Interviewer: The target is ubiquitinyl hydrolase 1 from Strongyloidea, possibly just one domain of it: MVVWFDGRLPVERIRFENLSAVIVNVPTCNYIPLWKGRHWYTILRQETGRFFNLDSKLNQPEEITDIVQYCRNLLSRTQDANQLFLVGKGDPSSFLHPE

The starting binder is a nanobody: EVQLVESGGGLVQPGGSLRLSCAASGRTDSIGLMAWFRQAPGQEREFVAGIILSIDLTLYADSVRGRFTNSRDNSKNTLYLQMNSLRAEDTAVYYCAAQGYGEGLVIDSAKGYDYWGQGTLVTVSS

Predicted starting complex, target first:
């Protein structure tokens, strides 16, 4: 199950504990306009609850110790139009906290 | 209140191309996600491609990435699926589907979609 997260909402609405992964969409190059291309990467949640950035541009997987702040930083760069896709095995309604 | 009508299906040889169209009518301003699903005999509907309308972002299943292109016209009432390099395993009934706007949009599960077209048959055969 893959759910697109409306990035105008607070990241605190995400129930990260119920996810298997977060798929991220960002610009390919920081200096090039968004219409030049997009890059997709995966943040994997292990059963321990630890999150690992599996971006192919990294030399090796990197742990993300504060997933909430990491995602907040991504979405705060509104000029980049970053997108988050929530991935899990459960009902999609369990991926977000109620308002 | 939203109606979807597919067209453009037909018989094509392997390696050929087809362009599917989905015309949307009714309360189309409430649509957040439009997508194509397909169903082969004896199988469940599977996600093929979609577009998140508010950000104009296209999404593809792995099996079609690089071969199929999702697009829409300037009116935003018609969704197109350009299918290139067709293979026998692409043979299916193709459905247009739509999901109303919400805080989260379910991408790859048919259960997330509220509106469905009648389907159009695509046959890839020599």
């Amino acid at each position: 199950m893959v759910v697109w997260f409306d990035g105008r909402l607070p990241v605190e609405r995400i129930r990260f504990e119920n996810l298997s992964a977060v798929i991220v969409n960002v610009p390919t190059c920081n200096y090039i306009p968004l219409w030049k291309g997009r890059h997709w990467y995966t943040i994997l949640r292990q059963e321990t609850g630890r999150f690992f950035n599996l971006d192919s541009k990294l030399n090796q997987p990197e742990e993300i110790t504060d997933i909430v702040q990491y995602c907040r930083n991504l979405l705060s760069r509104t000029q980049d139009a970053n997108q988050l896709f929530l991935v899990g095995k459960g009902d999609p309604s369990s991926f977000l906290h109620p308002e | 209140e939203v109606q979807l009508v597919e067209s453009g299906g037909g018989l094509v040889q392997p390696g050929g191309s087809l362009r599917l169209s989905c015309a949307a009518s009714g309360r189309t301003d409430s649509i957040g996600l439009m997508a194509w699903f397909r169903q082969a005999p004896g199988q469940e509907r599977e996600f093929v491609a979609g577009i998140i309308l508010s950000i104009d972002l296209t999404l593809y299943a792995d099996s079609v990435r690089g071969r199929f292109t999702n697009s829409r016209d300037n009116s935003k009432n018609t969704l197109y699926l350009q299918m290139n390099s067709l293979r026998a395993e692409d043979t299916a009934v193709y459905y247009c589907a739509a999901q109303g706007y919400g805080e989260g949009l379910v991408i790859d599960s048919a259960k997330g979609y509220d509106y469905w077209g009648q389907g159009t048959l695509v046959t890839v055969s020599s």

With residues numbered sequentially along each chain, how does it sit?

Designer: The structures and binding effects here all come from computation, not measurement. In the binder's CDR3 loop, Glu103, Leu105 and Ile107 form backbone hydrogen bonds with the target's Asp6, Trp4 and Val2, much as neighbouring strands do. From CDR2, Ile52, Ile55, Leu57 and Leu59 cover a patch made of the target's Trp4, Trp40, Gln83 and Phe85. This design is our first template, the one candidates are compared with.

Interviewer: Would D108R make the binder better?

Designer: Probably not; it looks far worse. The binder's Asp108 rests against the target's Met1 and Val2 and hydrogen-bonds to the Val2 backbone. With arginine, no reliable binding arrangement emerges. A long, positive side chain presumably cannot reproduce that short polar link.

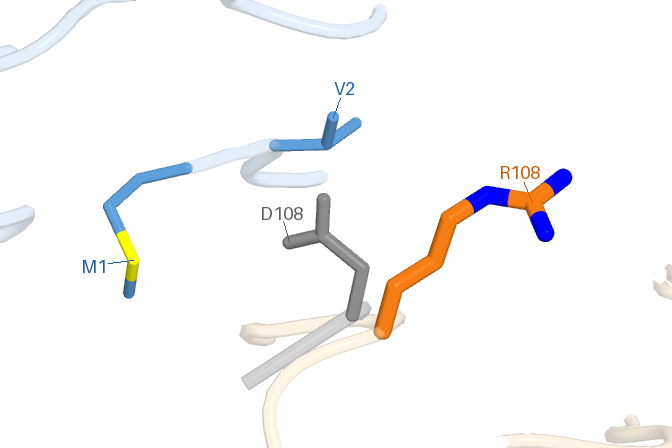
D108R beside the target's Met1 and Val2, with the old side chain gray, the new one orange and target residues blue. In every panel, a dashed line is a polar contact in that particular model; the text counts only contacts that most of the models share.

Interviewer: Compared with the template, does G102S improve binding?

Designer: Yes, predicted binding improves, and this becomes the template. The binder's Gly102 has no consistent contact, and serine only grazes the target's Trp4. That explains little, though serine may make the loop less floppy.

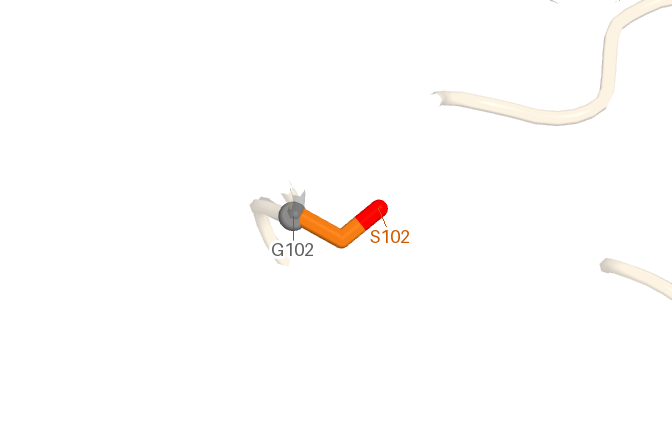
G102S, with no target residue near enough to be drawn.

Interviewer: Briefly: I55T with Y101A, and binding?

Designer: Little predicted effect, so the template stays. The binder's Ile55 lies against the target's Trp4 and Gln83, whereas threonine just brushes Gln83. Alanine gives up Tyr101's hydrogen bonds to the target's Asp6 and Arg8. Those contacts seem dispensable here, unless the replacements offset each other.

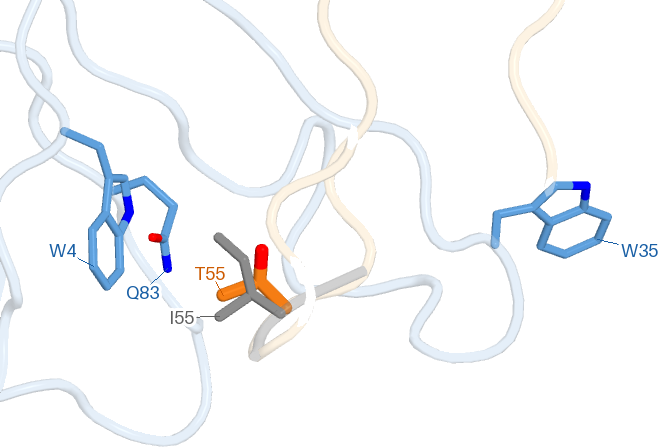
I55T with the target's Trp4, Trp35 and Gln83.

Interviewer: Would L105Y help?

Designer: Probably not; it looks much worse. Like the binder's Leu105, tyrosine lies against the target's Trp4 and bonds to its backbone. The contacts don't explain the drop, but the larger ring may fit less comfortably.

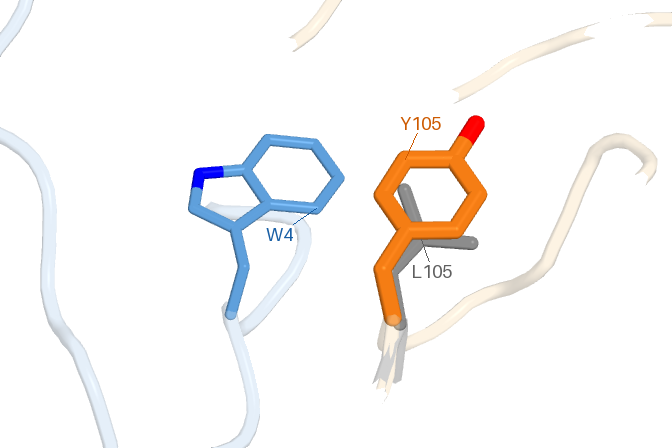
L105Y next to the target's Trp4.

Interviewer: Does I52V with G104D improve on the template?

Designer: No, predicted binding declines sharply, and the placement becomes uncertain. The binder's Ile52 presses on the target's Trp4 and Phe85, while Gly104 skims Val3, Trp4 and Leu96. Valine could leave a gap, or aspartate could force a charge among hydrophobic groups.

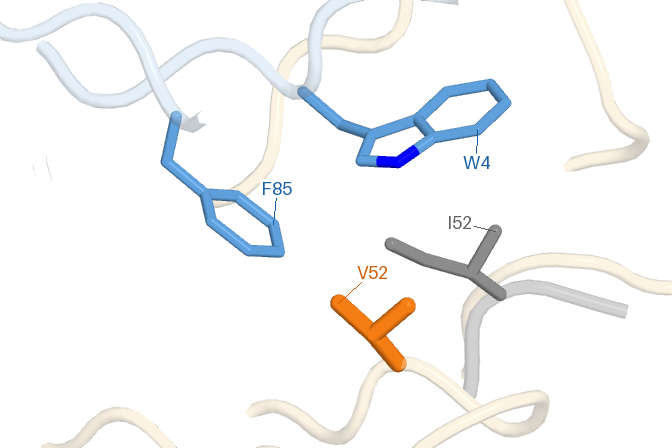
I52V with the target's Trp4 and Phe85.

Interviewer: What about I52P with L59K?

Designer: They greatly impair predicted binding, leaving no dependable pose. The binder's Ile52 covers the target's Trp4 and Phe85, and Leu59 covers Trp40 and Phe85. Proline may distort the backbone, and lysine brings charge to an aromatic patch. Either could be responsible.

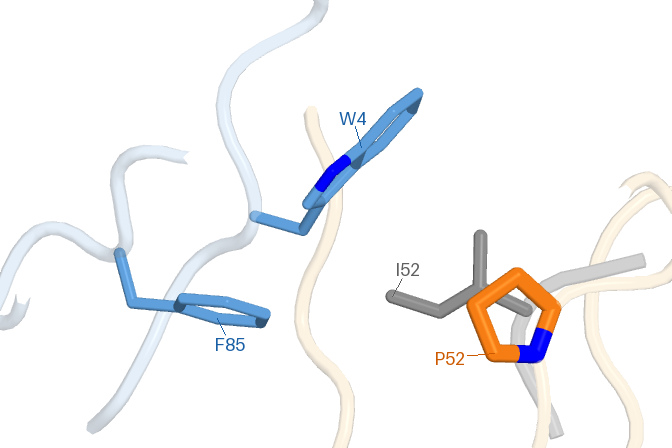
I52P, laid onto the template's pose, with the target's Trp4 and Phe85.

Interviewer: Would I52D with L57I make a better binder?

Designer: Probably not; it looks far worse and has no convincing placement. Aspartate puts a charge where the binder's Ile52 meets the target's Trp4 and Phe85. Isoleucine keeps Leu57's greasiness but changes the shape facing the target's Trp40 and Phe85. I suspect the charge, though the pairing can't establish that.

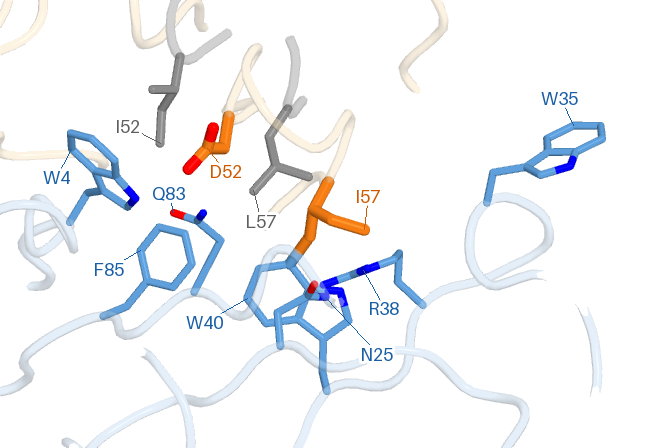
I52D and L57I among target residues including Trp4, Trp40 and Phe85.

Interviewer: Against the template, is binding improved by S54A with S109K?

Designer: No, it is predicted to fall steeply, with the pose unresolved. The binder's Ser54 only brushes the target's Trp4, and Ser109 sits against Met1. Losing a hydroxyl might unsettle CDR2, or lysine might be unwelcome at the target's first residue.

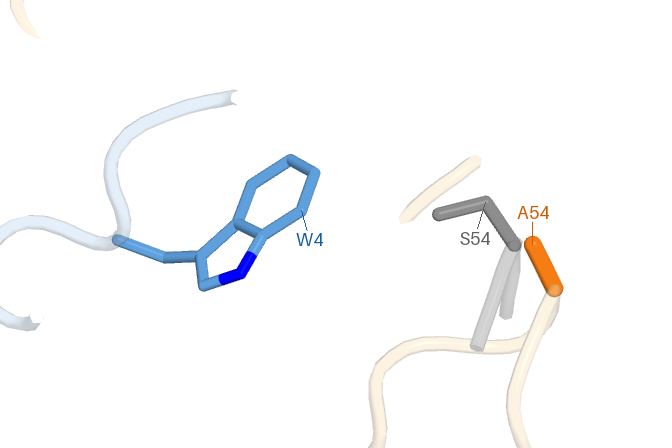
S54A, laid onto the template's pose, near the target's Trp4.

Interviewer: In short, V106M and binding?

Designer: It badly impairs predicted binding. The binder's Val106 nestles against the target's Pro92, and with methionine there is no trustworthy pose. Both are hydrophobic, so shape probably matters: valine is compact and suits an extended backbone, while methionine is long and flexible.

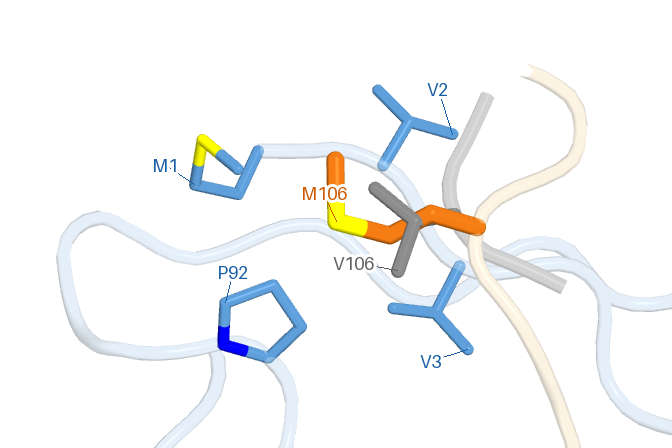
V106M with the target's Met1, Val2, Val3 and Pro92.

Interviewer: Would D56G with E103P make the binder better?

Designer: Probably, yes, by a large margin, and this is the new template. Binder position 56 has no regular contact either way. Proline keeps Glu103's backbone bond to the target's Asp6 and its contact with Leu9, but loses the salt bridge to Arg13. The binder's Tyr101 now leans on Asp6 and drops its bond to Arg8. Proline may hold CDR3 in its binding shape, or glycine may ease the CDR2 turn; the credit can't be divided.

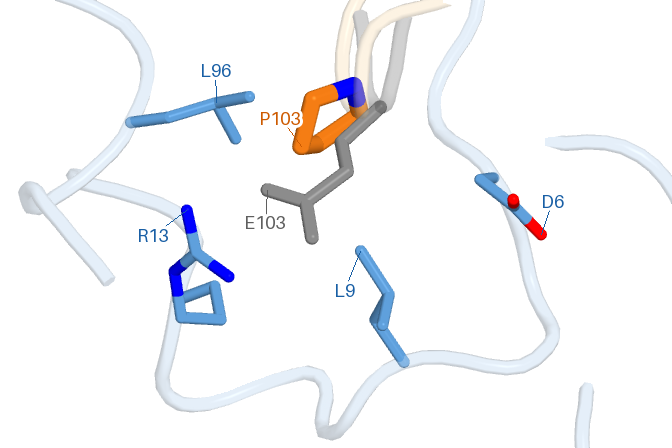
E103P with the target's Asp6, Leu9, Arg13 and Leu96.

Interviewer: Does L59K with L105W bind better than that template?

Designer: No, predicted binding declines severely, and no clear pose remains. Lysine again replaces the binder's Leu59 against the target's Trp40 and Phe85, while tryptophan adds bulk where Leu105 meets Trp4. Buried charge and crowding are both plausible causes.

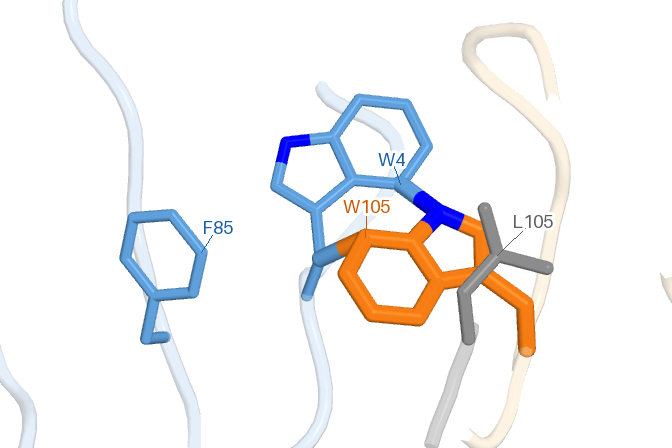
L105W with the target's Trp4 and Phe85.

Interviewer: Briefly: G104N with L105F?

Designer: The pair heavily impairs predicted binding. In the binder, Asn104 rests on the target's Leu96, which glycine only skimmed, and Phe105 keeps leucine's contacts with Trp4. Other contacts shuffle: the binder's Leu57 gains the target's Trp40, but Ile107 leaves Phe85. The added bulk may shift the loop off its seat.

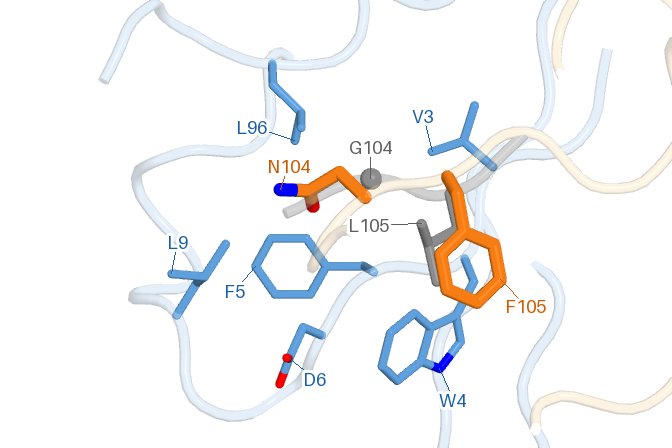
G104N and L105F with target residues including Val3, Trp4 and Leu96.

Interviewer: Would L57P with Y101I be an improvement?

Designer: Probably not; it looks much worse. The binder's Leu57 touches the target's Phe85 and Tyr101 bonds to Asp6, but neither replacement holds a contact. The binder's Ile107 also leaves Phe85. Since an earlier candidate tolerates losing Tyr101, uncovering Phe85 seems the likelier cause.

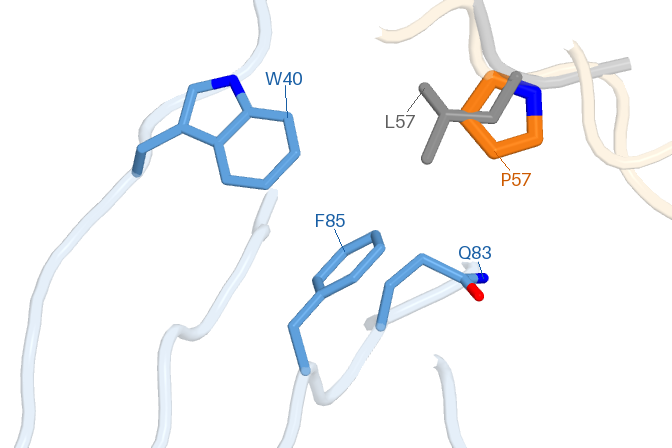
L57P with the target's Trp40, Gln83 and Phe85.

Interviewer: Compared with the template, does P103I with D108E improve binding?

Designer: No, the prediction is far worse, with no settled placement. Isoleucine removes the binder's rigid Pro103 beside the target's Asp6 and Leu9. Glutamate keeps Asp108's charge but may overreach its bond to the target's Val2 backbone. Either end of the paired stretch could be disturbed.

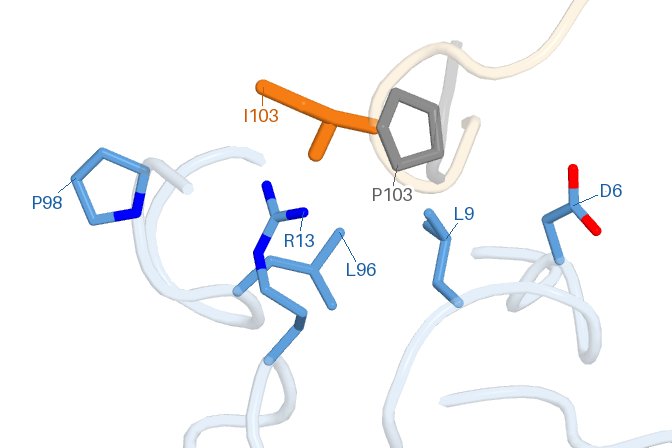
P103I with target residues including Asp6, Leu9 and Arg13.

Interviewer: And I55T with T58P?

Designer: They improve predicted binding and join the template. Binder position 55 trades the target's Trp4 and Gln83 for Trp35, gaining a backbone hydrogen bond. Pro58 also lies against Trp35, where threonine had no lasting contact. The binder's Gly56 bonds to Trp35 too, Leu57 reaches Gln83 and Ile107 reaches Trp4, although Ile52 leaves Phe85. CDR2 appears to resettle around Trp35. I55T shows no such contact in its earlier pairing, so it may need Pro58 or Gly56.

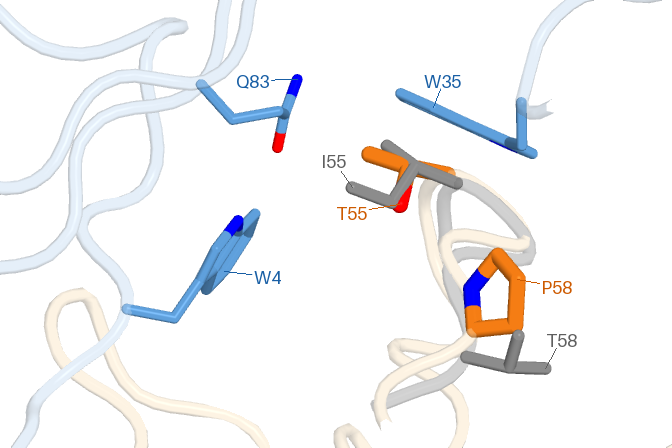
I55T and T58P with the target's Trp4, Trp35 and Gln83.

Interviewer: Would L105W with S109Y make it better?

Designer: Probably not; it looks far worse, and the pose is unreliable. Large rings replace the binder's Leu105, against the target's Trp4, and Ser109, against Met1. Either site may lack the room.

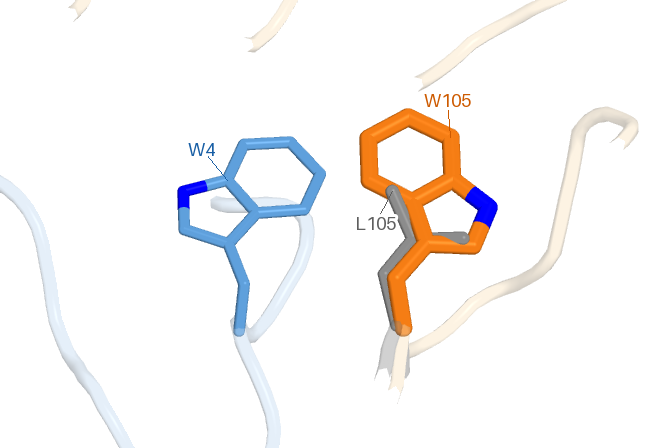
L105W beside the target's Trp4.

Interviewer: Does L105I with I107Y improve on the template?

Designer: No, predicted binding drops a long way. The binder's Ile105 keeps the backbone bond to the target's Trp4 but loses leucine's packing there. Tyr107 retains only Phe85, giving up isoleucine's packing on Val2 and Trp4 and its backbone bond to Val2. The binder's Gly56 and Tyr101 lose hydrogen bonds too. The strand pairing seems to loosen.

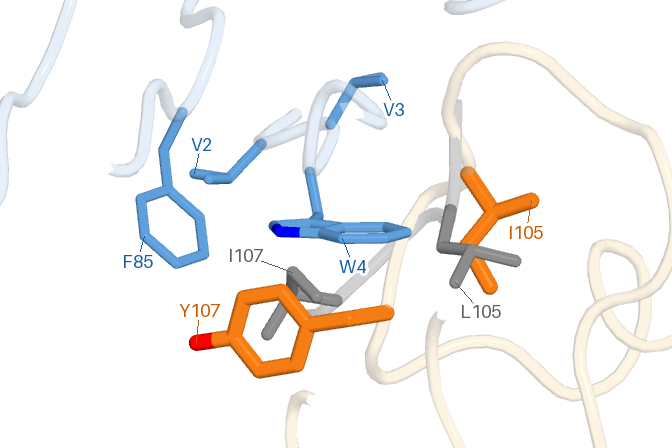
L105I and I107Y with the target's Val2, Val3, Trp4 and Phe85.

Interviewer: Briefly: S102R with L105F, and binding?

Designer: They strongly impair it in the prediction. The binder's Arg102 loses serine's light touch on the target's Trp4, while Phe105 keeps leucine's contacts. The binder's Leu59 leaves the target's Trp40, and Ile107 leaves Phe85, as in the other L105F candidate. That suggests the ring displaces its neighbours, though arginine may contribute.

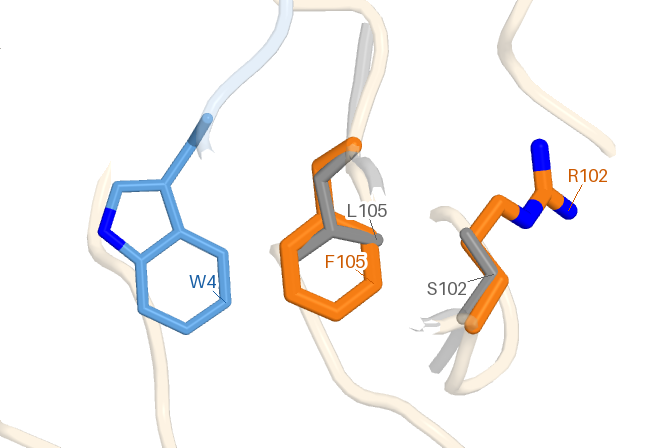
S102R and L105F with the target's Trp4.

Interviewer: Which design is best overall?

Designer: The template carrying I55T, D56G, T58P, G102S and E103P. Its interface is confidently modelled, and its predicted binding is far better than at the start.

Its sequence is: EVQLVESGGGLVQPGGSLRLSCAASGRTDSIGLMAWFRQAPGQEREFVAGIILSTGLPLYADSVRGRFTNSRDNSKNTLYLQMNSLRAEDTAVYYCAAQGYSPGLVIDSAKGYDYWGQGTLVTVSS

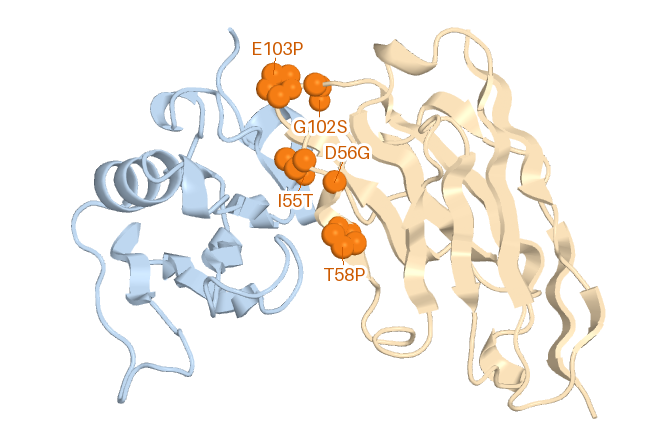
The whole final complex, target pale blue and binder pale orange, with side chains that differ from the start as orange spheres.

Interviewer: So what does this target want from a binder?

Designer: The predictions favor a CDR3 that pairs through its backbone with the target's Val2, Trp4 and Asp6, using the binder's Ile107, Leu105 and Pro103. Around these they favor modest side chains: serine at 102, glycine at 104, valine at 106 against the target's Pro92, and aspartate at 108 and serine at 109 by Met1. The salt bridge to the target's Arg13 appears optional.

In CDR2, they favor hydrophobic Ile52, Leu57 and Leu59 over the target's Trp4, Trp40 and Phe85, with Thr55, Gly56 and Pro58 meeting Trp35.

They disfavor aromatic rings at binder position 105, methionine at 106 and arginine at 108. On the weaker evidence of paired replacements, they also argue against charge on the aromatic patch, and against proline in place of the binder's Ile52 or Leu57.